# Tuning a minibinder against a Blattodea globin

The target was a globin domain-containing protein from Blattodea, the order of cockroaches and termites. Its binding site spanned several helices and neighboring loops, mixing hydrophobic side chains with polar and charged ones.

Target sequence, possibly one domain of the protein: MGNPLSSLTGGGTNPAMDLPDPDTGLTPREKTAVRRIWDIVKADTKQNGVDLLVMFFEVNPSYQRHFKSFKDVPLKDLPRNSKFQAHCTSVMYALTSIVDNLDDTGCLVEMLTKLGQNHHRHGISRQEFIDLKTTVLKLLKKKLGSKFTTEDEAAWNKTLDVAYSVIFKGLDKSQGSGSK

The starting minibinder, 71 residues long: NEEELNAQIDVTIDDLEDEDEEAVEVLKAIRKGDRSKETIEKAKKILRKYPGSLFFVQIDINYLIKLLDQQ

Folding the sequences together gives this model.
């Protein structure tokens, strides 16, 4: 129990590292994994954001039509389109804000609830959020390879599921009965 | 930087041009180079009424507000 290296290295044998946050269900070990992975990704925020959304539209071509600023830009031209790049940076900023607030549940819940309400107004479905989660996980695997372990993937998947549960509550709250 | 700010403004104008003439007008002034404290604060005040937007449907205005705070 008194292994100071365990405390300094994220508590590999420290049982407190596996106690779920009562509000999110995320453990400190899971949060540490999420932050570590994101620190690597945000070293090149613009390019990783571009890669994320290009991949998203490759798999889901119909979703591009939601974006007034670049709905008619061919996919091959998006990486150099300045309005697309601006949107990609904005998405990465929003994802970074989620990761940065994993220990501030009040802020996280408020932010994600408002986000769900906003997307309901624009007719965005739960499935579109799920498709984005799939793309985020695929990007992380592609960019990090063996540095993105099975445990890291599980932590990221759980974190996105927690975030989506709050977003979906925001969708439901704004109309009183779920639907799109 | 100036290029990034201008791109964020351009997308936001596209998103708001049929919904909020006042927001569009002040953003166009900033786009043309107005960096006065009065104009920047007016833009931030107007834009704060819009909720954040994560993901892909429209630009997340919170990032634009962050860039305006740096002016």
């Amino acid at each position: 129990m008194g292994n100071p290296l365990s405390s300094l290295t994220g508590g590999g044998t420290n049982p407190a590292m596996d106690l779920p946050d009562p509000d999110t269900g995320l453990t400190p070990r899971e949060k540490t994994a999420v932050r570590r992975i994101w620190d690597i990704v945000k070293a090149d925020t613009k390019q990783n954001g571009v890669d994320l959304l290009v991949m998203f539209f490759e798999v889901n071509p119909s979703y591009q039509r939601h974006f007034k600023s670049f709905k008619d830009v061919p996919l091959k031209d998006l990486p150099r389109n300045s309005k697309f790049q601006a949107h990609c940076t904005s998405v990465m900023y929003a994802l970074t804000s989620i990761v940065d607030n994993l220990d501030d549940t009040g802020c996280l819940v408020e932010m994600l609830t408002k986000l769900g309400q906003n997307h309901h107004r624009h007719g965005i479905s739960r499935q579109e959020f799920i498709d984005l989660k799939t793309t985020v996980l695929k990007l992380l695997k592609k960019k990090l390879g063996s540095k993105f372990t099975t445990e890291d993937e599980a932590a990221w998947n759980k974190t996105l599921d927690v975030a989506y549960s709050v977003i979906f509550k925001g969708l439901d709250k704004s109309q009183g009965s779920g639907s799109k | 930087n100036e290029e990034e700010l201008n791109a964020q403004i351009d997308v936001t104008i596209d998103d708001l041009e049929d919904e909020d003439e006042e927001a569009v007008e002040v953003l166009k002034a900033i786009r043309k180079g107005d960096r006065s404290k009065e104009t920047i604060e007016k833009a931030k005040k107007i834009l704060r009424k819009y909720p954040g937007s994560l993901f892909f449907v429209q630009i997340d205005i919170n990032y634009l507000i962050k860039l305006l705070d740096q002016q």

All structures and binding outcomes here were predicted by computer, not measured in a laboratory.

The binder met the target through helix 1, helix 4 and the loop leading into helix 4. Each design added mutations to the best binder so far, called the reference, and was compared with it.

## 1. p.Phe56Trp + p.Asp60Asn + p.Tyr63Phe

The mutations p.Phe56Trp + p.Asp60Asn + p.Tyr63Phe gave a large predicted gain and made this design the reference. All three sat on helix 4, and the binder shifted on the target.

Binder Phe56 had rested against the target's Phe56, Phe67, Ile124 and Glu128. Tryptophan, larger and equipped with a ring NH, also reached target His87, Val91 and Leu132 and hydrogen-bonded to Glu128. Binder Asp60 had bonded to target Ser90 through its backbone, whereas asparagine bonded to both Ser90 and His87. Binder Phe63 kept tyrosine's place against target Thr89, Ser90 and Tyr93. A fuller pocket and better polar pairing plausibly helped, although no single mutation can take the credit.

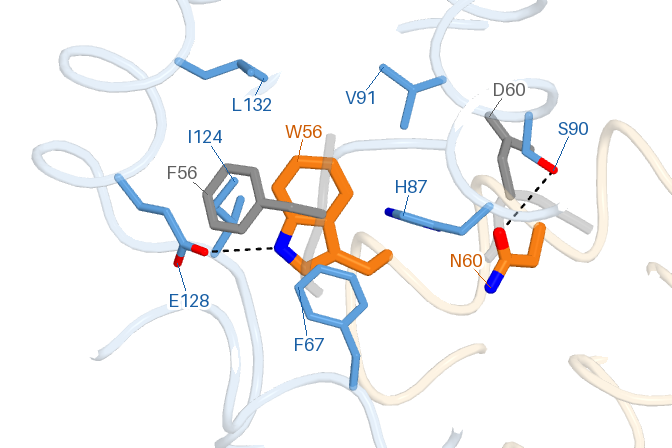
p.Phe56Trp and p.Asp60Asn (old side chains gray, new orange) near target Phe67, His87, Ser90 and Glu128 (blue), with the old binder laid onto the new pose. Here and below, any dashes link polar atoms that lie close in one sampled model; the discussion ignores those that don't recur across predictions.

## 2. p.Phe55Leu + p.Gln58Phe + p.Ile59His

With p.Phe55Leu + p.Gln58Phe + p.Ile59His, the design ranked far lower. On helix 4, binder Phe55 had nestled against target Leu115, Ile124 and Phe129, Gln58 against target Leu115, and Ile59 against target Ser90, Val91 and Leu115. Their replacements only grazed the target in a shifted pose. A smaller side chain at 55 and a polar one at 59 probably suited this oily surface poorly.

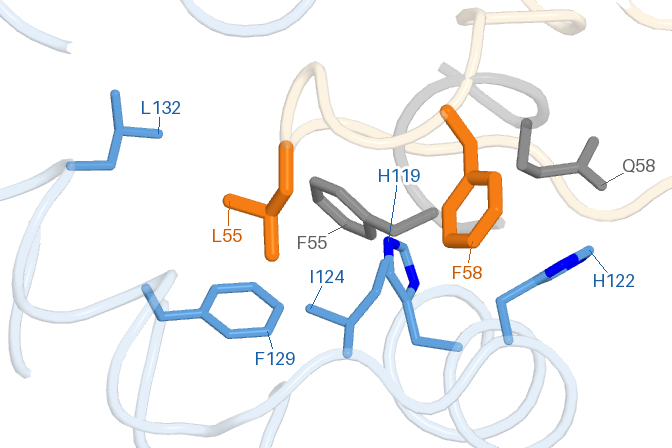
p.Phe55Leu and p.Gln58Phe near target His119, Ile124 and Phe129, with the old binder laid onto the new pose.

## 3. p.Gln8Ile + p.Ile59Phe + p.Asn62Tyr

The combination p.Gln8Ile + p.Ile59Phe + p.Asn62Tyr was computed to be strongly unfavorable, and the binder could not be placed reliably. Isoleucine could not supply the side-chain hydrogen bonds that binder Gln8 had made to target Ala86 and Ser90. Bulky rings at 59 and 62 may also have crowded helix 4 near target Leu115.

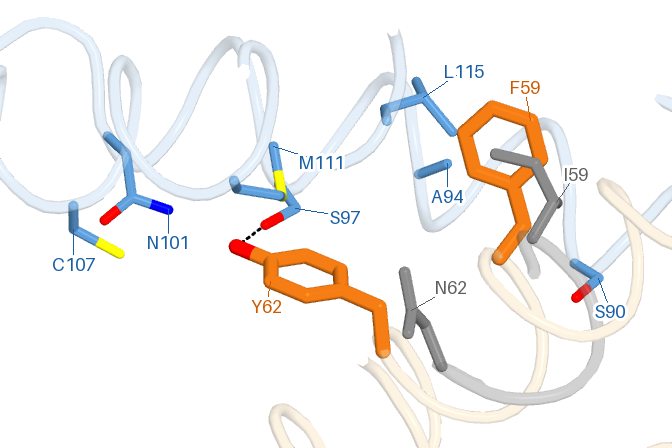
p.Ile59Phe and p.Asn62Tyr with target Ser90, Ala94, Met111 and Leu115.

## 4. p.Gln8Leu + p.Pro51Asp + p.Gly52Pro

Introducing p.Gln8Leu + p.Pro51Asp + p.Gly52Pro produced a large predicted loss. Binder Leu8, on helix 1, stayed against target Ala86 without glutamine's hydrogen bonds. In the binder loop, Asp51 gained a hydrogen bond to target Asn118, which Pro52 only brushed. Elsewhere, binder Leu54, Trp56 and Ile59 lost their respective contacts with target Gly123, Glu128 and Leu115. Moving a rigid proline along the loop may have disturbed the seating of helix 4.

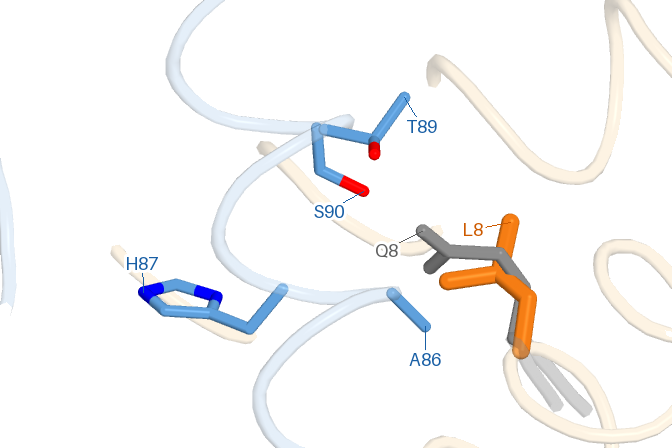
p.Gln8Leu beside target Ala86, His87, Thr89 and Ser90.

## 5. p.Asp10Ile + p.Phe55Asn + p.Asn60Ser

The design carrying p.Asp10Ile + p.Phe55Asn + p.Asn60Ser ranked far lower, with no dependable bound arrangement. Binder Asp10 had scarcely met target Lys83, but the other positions were central. Asparagine at 55 was probably too small and polar for the patch around target Leu115, and serine at 60 may have been too short to link target His87 and Ser90.

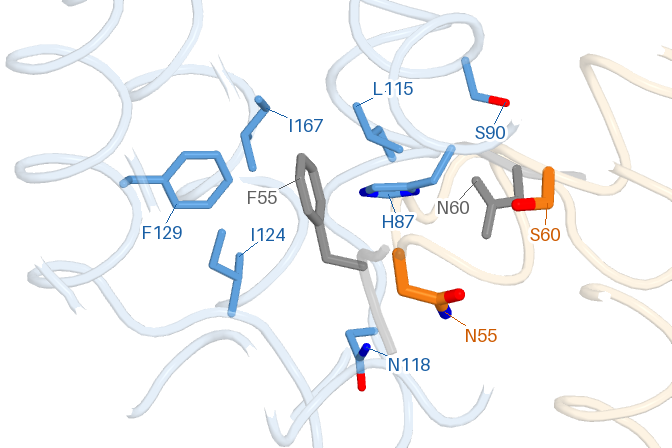
p.Phe55Asn and p.Asn60Ser laid onto the reference pose, near target His87, Ser90, Leu115 and Ile124.

## 6. p.Ser53Thr + p.Gln58Ser + p.Lys66Thr

Together, p.Ser53Thr + p.Gln58Ser + p.Lys66Thr were computed to be very unfavorable. Binder position 53 remained at the fringe of the interface. On helix 4, Ser58 hardly reached target Leu115, Thr66 gave up lysine's contact with target Tyr93, and Ile59 came away from target Val91 and Leu115. Long polar side chains can pack through their carbon stems, which may explain why shortening them was costly.

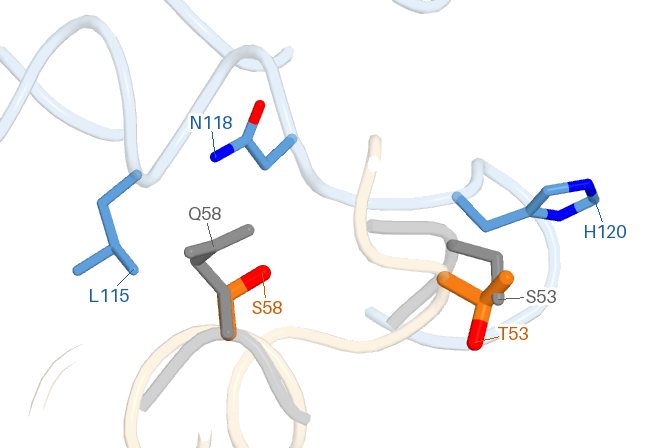
p.Ser53Thr and p.Gln58Ser with target Leu115, Asn118 and His120.

## 7. p.Gln8Glu + p.Asp15Asn + p.Lys66Met

For p.Gln8Glu + p.Asp15Asn + p.Lys66Met, the result was a large predicted loss and an uncertain pose. Binder Gln8 had hydrogen-bonded to the backbone of target Ala86, and glutamate, charged and unable to donate such a bond, may have fitted badly there. The binder's Asp15 had skimmed target Lys68 and its Lys66 had leaned on target Tyr93, so those mutations could also have contributed.

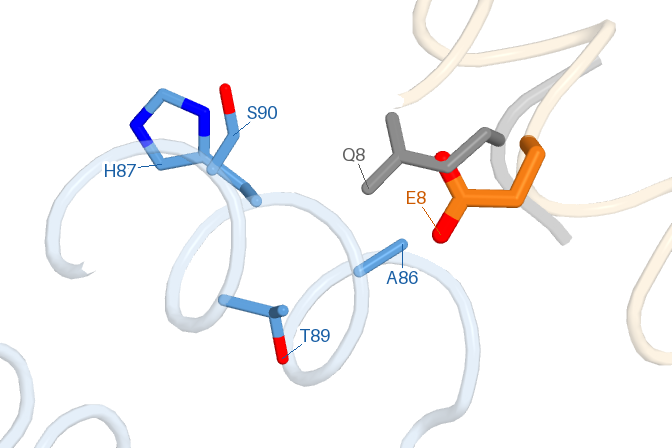
p.Gln8Glu beside target Ala86, His87, Thr89 and Ser90.

## 8. p.Glu4Thr + p.Pro51Asp + p.Asn62Ala

With p.Glu4Thr + p.Pro51Asp + p.Asn62Ala, the binder ranked lower. Its position 4 lost a faint contact with target Thr89, and its Ala62 still grazed target Tyr93. Binder Asp51 approached target Gln117, Asn118 and His120, while binder Leu54 left target Gly123. Removing proline may have loosened the loop, but these small contact changes explained little.

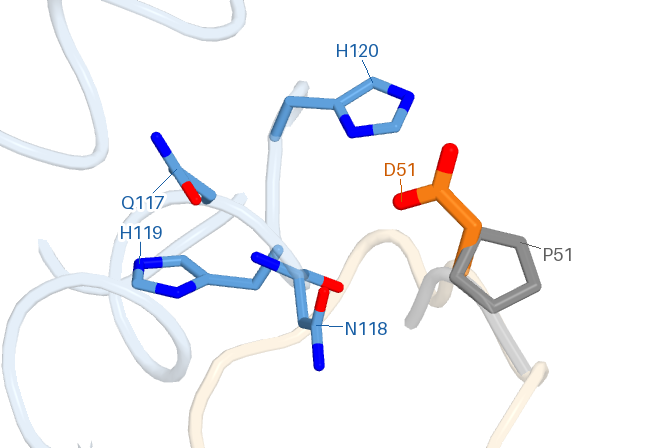
p.Pro51Asp near target Gln117, Asn118, His119 and His120.

## 9. p.Leu54Gly + p.Gln58Ile + p.Asn60Thr

The set p.Leu54Gly + p.Gln58Ile + p.Asn60Thr was computed to be strongly unfavorable, leaving the pose unresolved. Glycine removed the binder side chain that had lain against target His122 and Gly123. Isoleucine and threonine branch close to the backbone, which may have strained helix 4 or spoiled its fit to target Leu115, His87 and Ser90.

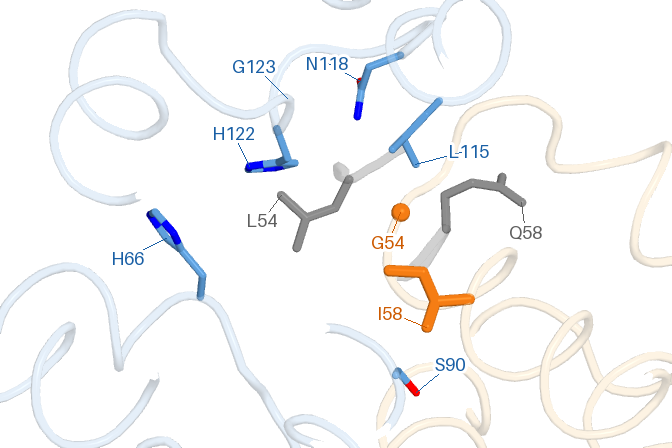
p.Leu54Gly and p.Gln58Ile laid onto the reference pose, near target Leu115, His122 and Gly123.

## 10. p.Gln8Leu + p.Gly52Pro + p.Leu54Ser

Introducing p.Gln8Leu + p.Gly52Pro + p.Leu54Ser produced a predicted gain, and this design became the reference. Binder Leu8 lacked glutamine's hydrogen bonds but offered a hydrophobic partner to target Ala86. In the binder loop, Pro52 brushed target Asn118, Ser54 let go of target His122 and Gly123, and Ser53 settled against target Arg121. Binder Asp14 gained a backbone hydrogen bond to target Lys68.

Design 4 had shared the first two mutations, so the difference lay in keeping Pro51, adding Ser54 or both. Consecutive prolines may have steadied the loop.

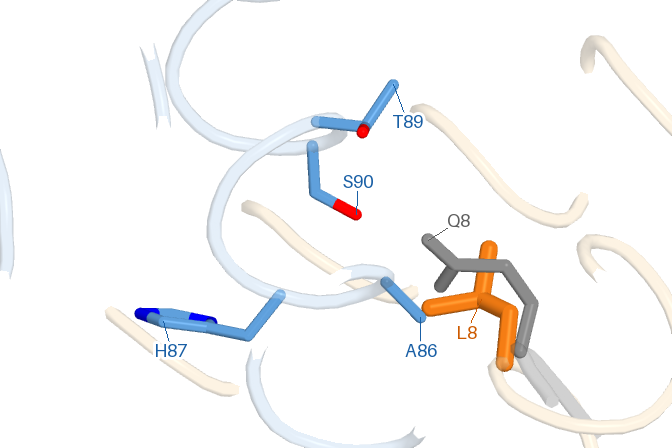
p.Gln8Leu with target Ala86, His87, Thr89 and Ser90.

## 11. p.Glu17Lys + p.Tyr50Ala + p.Pro52Lys

The mutations p.Glu17Lys + p.Tyr50Ala + p.Pro52Lys left the ranking about the same and were not kept. Before and after, binder positions 17 and 52 only skimmed target Lys68 and Asn118, respectively, and position 50 had no lasting contact. Binder Asp14 and Asp18 lost their bonds to target Lys68, suggesting that these mattered little. Binder Pro52 also appeared replaceable here.

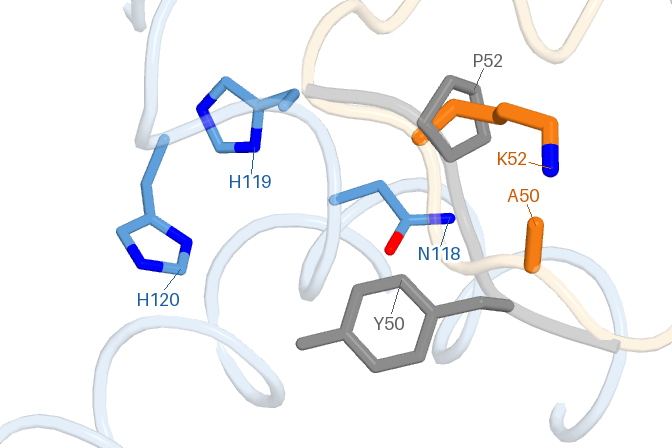
p.Pro52Lys and p.Tyr50Ala near target Asn118, His119 and His120.

## 12. p.Asp14Ser + p.Tyr50Ser + p.Ser53Lys

The combination p.Asp14Ser + p.Tyr50Ser + p.Ser53Lys was computed to be roughly neutral, so the reference stood. Binder Ser14 kept the backbone bond to target Lys68 but lost aspartate's hydrogen bond to target Ser69 and salt bridge to target Lys83. In the binder loop, Lys53 left target Arg121, Pro52 met target Gln117, and position 50 stayed unengaged. Exposed polar contacts compete with water, perhaps explaining why these seemed expendable.

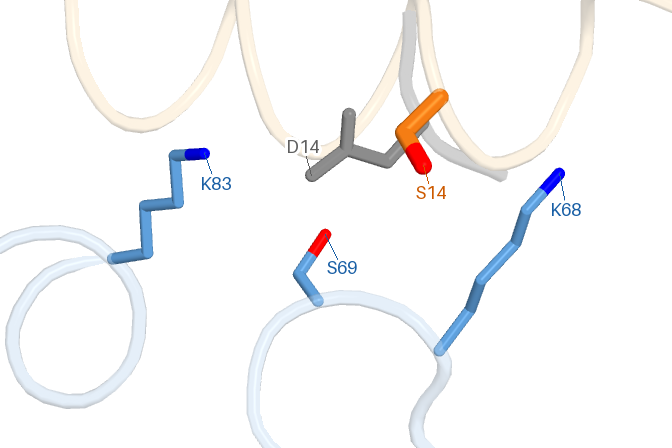
p.Asp14Ser beside target Lys68, Ser69 and Lys83.

## 13. p.Asp14Leu + p.Asp15Glu + p.Phe55Tyr

With p.Asp14Leu + p.Asp15Glu + p.Phe55Tyr, the design ranked far lower and adopted a different pose. Binder Leu14 lost aspartate's polar bonds. Binder position 15, previously near target Lys68, now bonded to target His87 and Ser90, the partners of binder Asn60 in the reference. Binder Tyr55 lay among target Leu115, Ile124, Phe129 and Leu132, where burying a hydroxyl may have been costly.

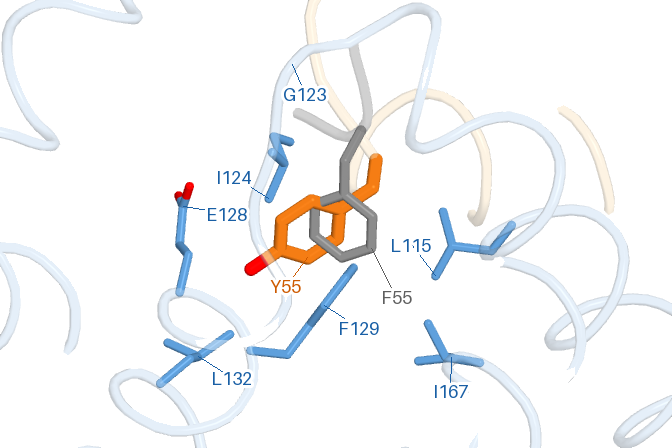
p.Phe55Tyr among target Leu115, Ile124, Phe129 and Leu132.

## 14. p.Glu4Leu + p.Tyr50Leu + p.Gln58Met

Adding p.Glu4Leu + p.Tyr50Leu + p.Gln58Met brought no clear predicted change, and the reference remained. Binder Leu4 sat more closely against target Ala86 and Thr89, while Leu50 found no steady partner. Binder Met58 touched target Leu115 more lightly than glutamine had, and contacts with target Lys68 and Arg121 were lost. These effects may have cancelled out.

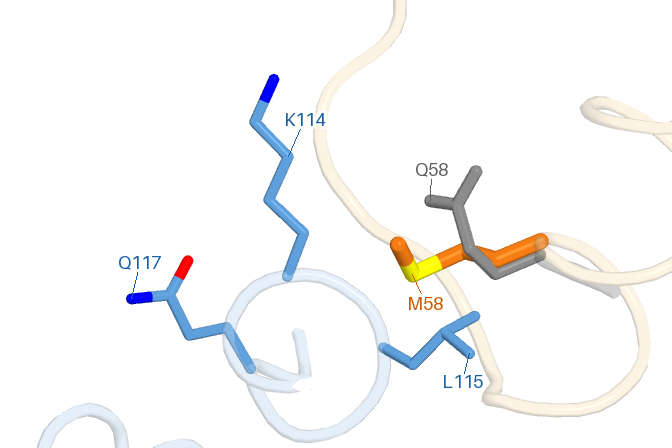
p.Gln58Met near target Lys114, Leu115 and Gln117.

## 15. p.Leu8Ser + p.Ile59Met + p.Asn60Asp

The design with p.Leu8Ser + p.Ile59Met + p.Asn60Asp ranked about level and was not adopted. Binder Ser8 largely withdrew from target Ala86, whereas flexible Met59 kept isoleucine's partners and added target Ala94. Binder Asp60 still bonded to target His87 and Ser90, so asparagine was not required for that pairing. Binder Trp56 lost its bond to target Glu128, possibly offset by added helix 1 packing on target Ser69 and Lys83.

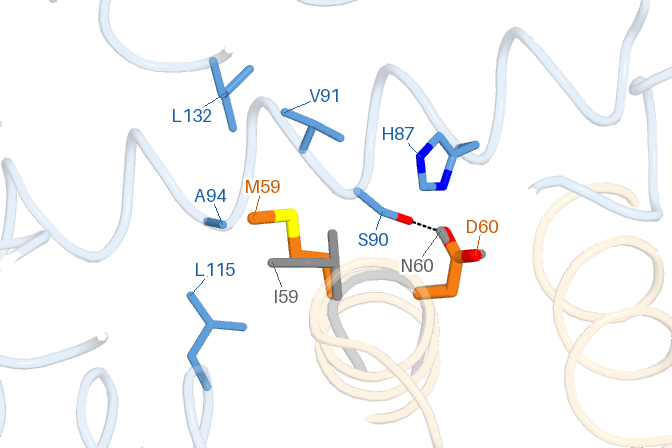
p.Ile59Met and p.Asn60Asp with target His87, Ser90, Val91 and Ala94.

## 16. p.Glu17Ile + p.Pro51Asn + p.Lys66His

Together, p.Glu17Ile + p.Pro51Asn + p.Lys66His were computed to be about neutral and were not carried forward. Binder His66 preserved the packing against target Tyr93 and added a hydrogen bond to it. Binder Ile17 made no stable contact, and nearby bonds to target Lys68 disappeared. Binder Asn51 merely brushed target Asn118, and the outcome suggested that proline was not essential there.

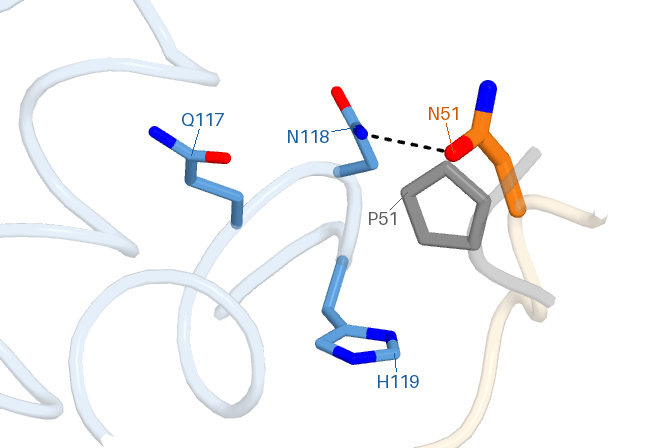
p.Pro51Asn near target Gln117, Asn118 and His119.

## 17. p.Trp56Ile + p.Gln58Met + p.Asn60Tyr

The mutations p.Trp56Ile + p.Gln58Met + p.Asn60Tyr gave a large predicted loss, with no trustworthy placement of the binder. Its Met58 had been tolerated in design 14, pointing toward the other two changes. Isoleucine probably underfilled the pocket lined by target Phe56, Phe67 and Leu132, while tyrosine may have been too bulky beside target His87 and Ser90.

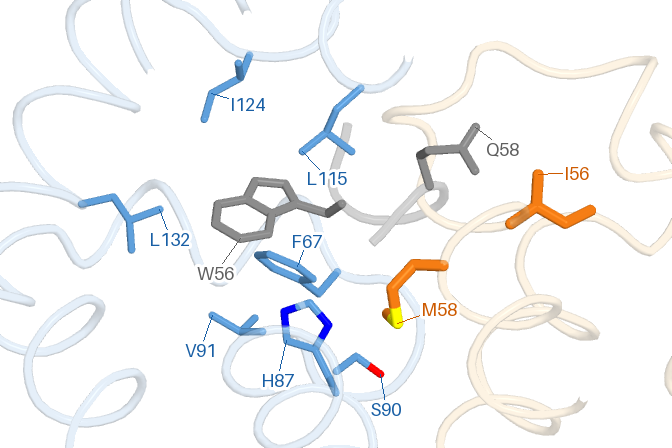
p.Trp56Ile and p.Gln58Met laid onto the reference pose, near target Phe67, His87, Leu115 and Leu132.

## What this target wants from a binder

Design 10 was the best overall and ranked far higher than the start. It carried p.Gln8Leu + p.Gly52Pro + p.Leu54Ser + p.Phe56Trp + p.Asp60Asn + p.Tyr63Phe, and its interface was predicted with confidence.

Final sequence: NEEELNALIDVTIDDLEDEDEEAVEVLKAIRKGDRSKETIEKAKKILRKYPPSSFWVQININFLIKLLDQQ

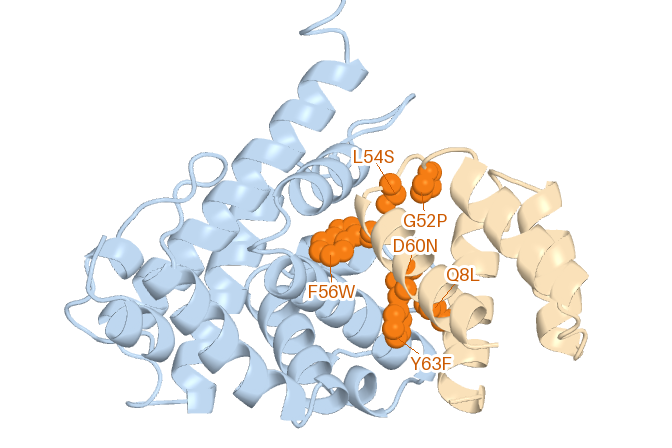
The final complex, with the target pale blue, the binder pale orange and side chains that differ from the start as orange spheres.

The predictions favored an interface carried by binder helix 4. Its core was tryptophan at 56 in the pocket by target Phe56 and Phe67, phenylalanine at 55 against target Leu115 and Ile124, and isoleucine or methionine at 59 over target Val91. Asparagine or aspartate at 60 paired with target His87 and Ser90. Around these, Phe63 and lysine or histidine at 66 covered target Tyr93, while glutamine or methionine suited position 58.

Binder helix 1 added support, with Ala7, Leu8 and Val11 against target Ser82, Ala86 and Lys83, respectively. The salt bridges from binder Asp14 and Asp18 appeared less important, and position 50 accepted varied side chains.

The predictions argued against smaller or more polar residues at binder position 55, a smaller one at 56, rings at 59, short side chains at 58 and 66, and serine, threonine or tyrosine at 60. Designs with glutamate at 8 or aspartate at 51 also ranked lower. Because mutations always came in groups, each of these preferences remains an inference.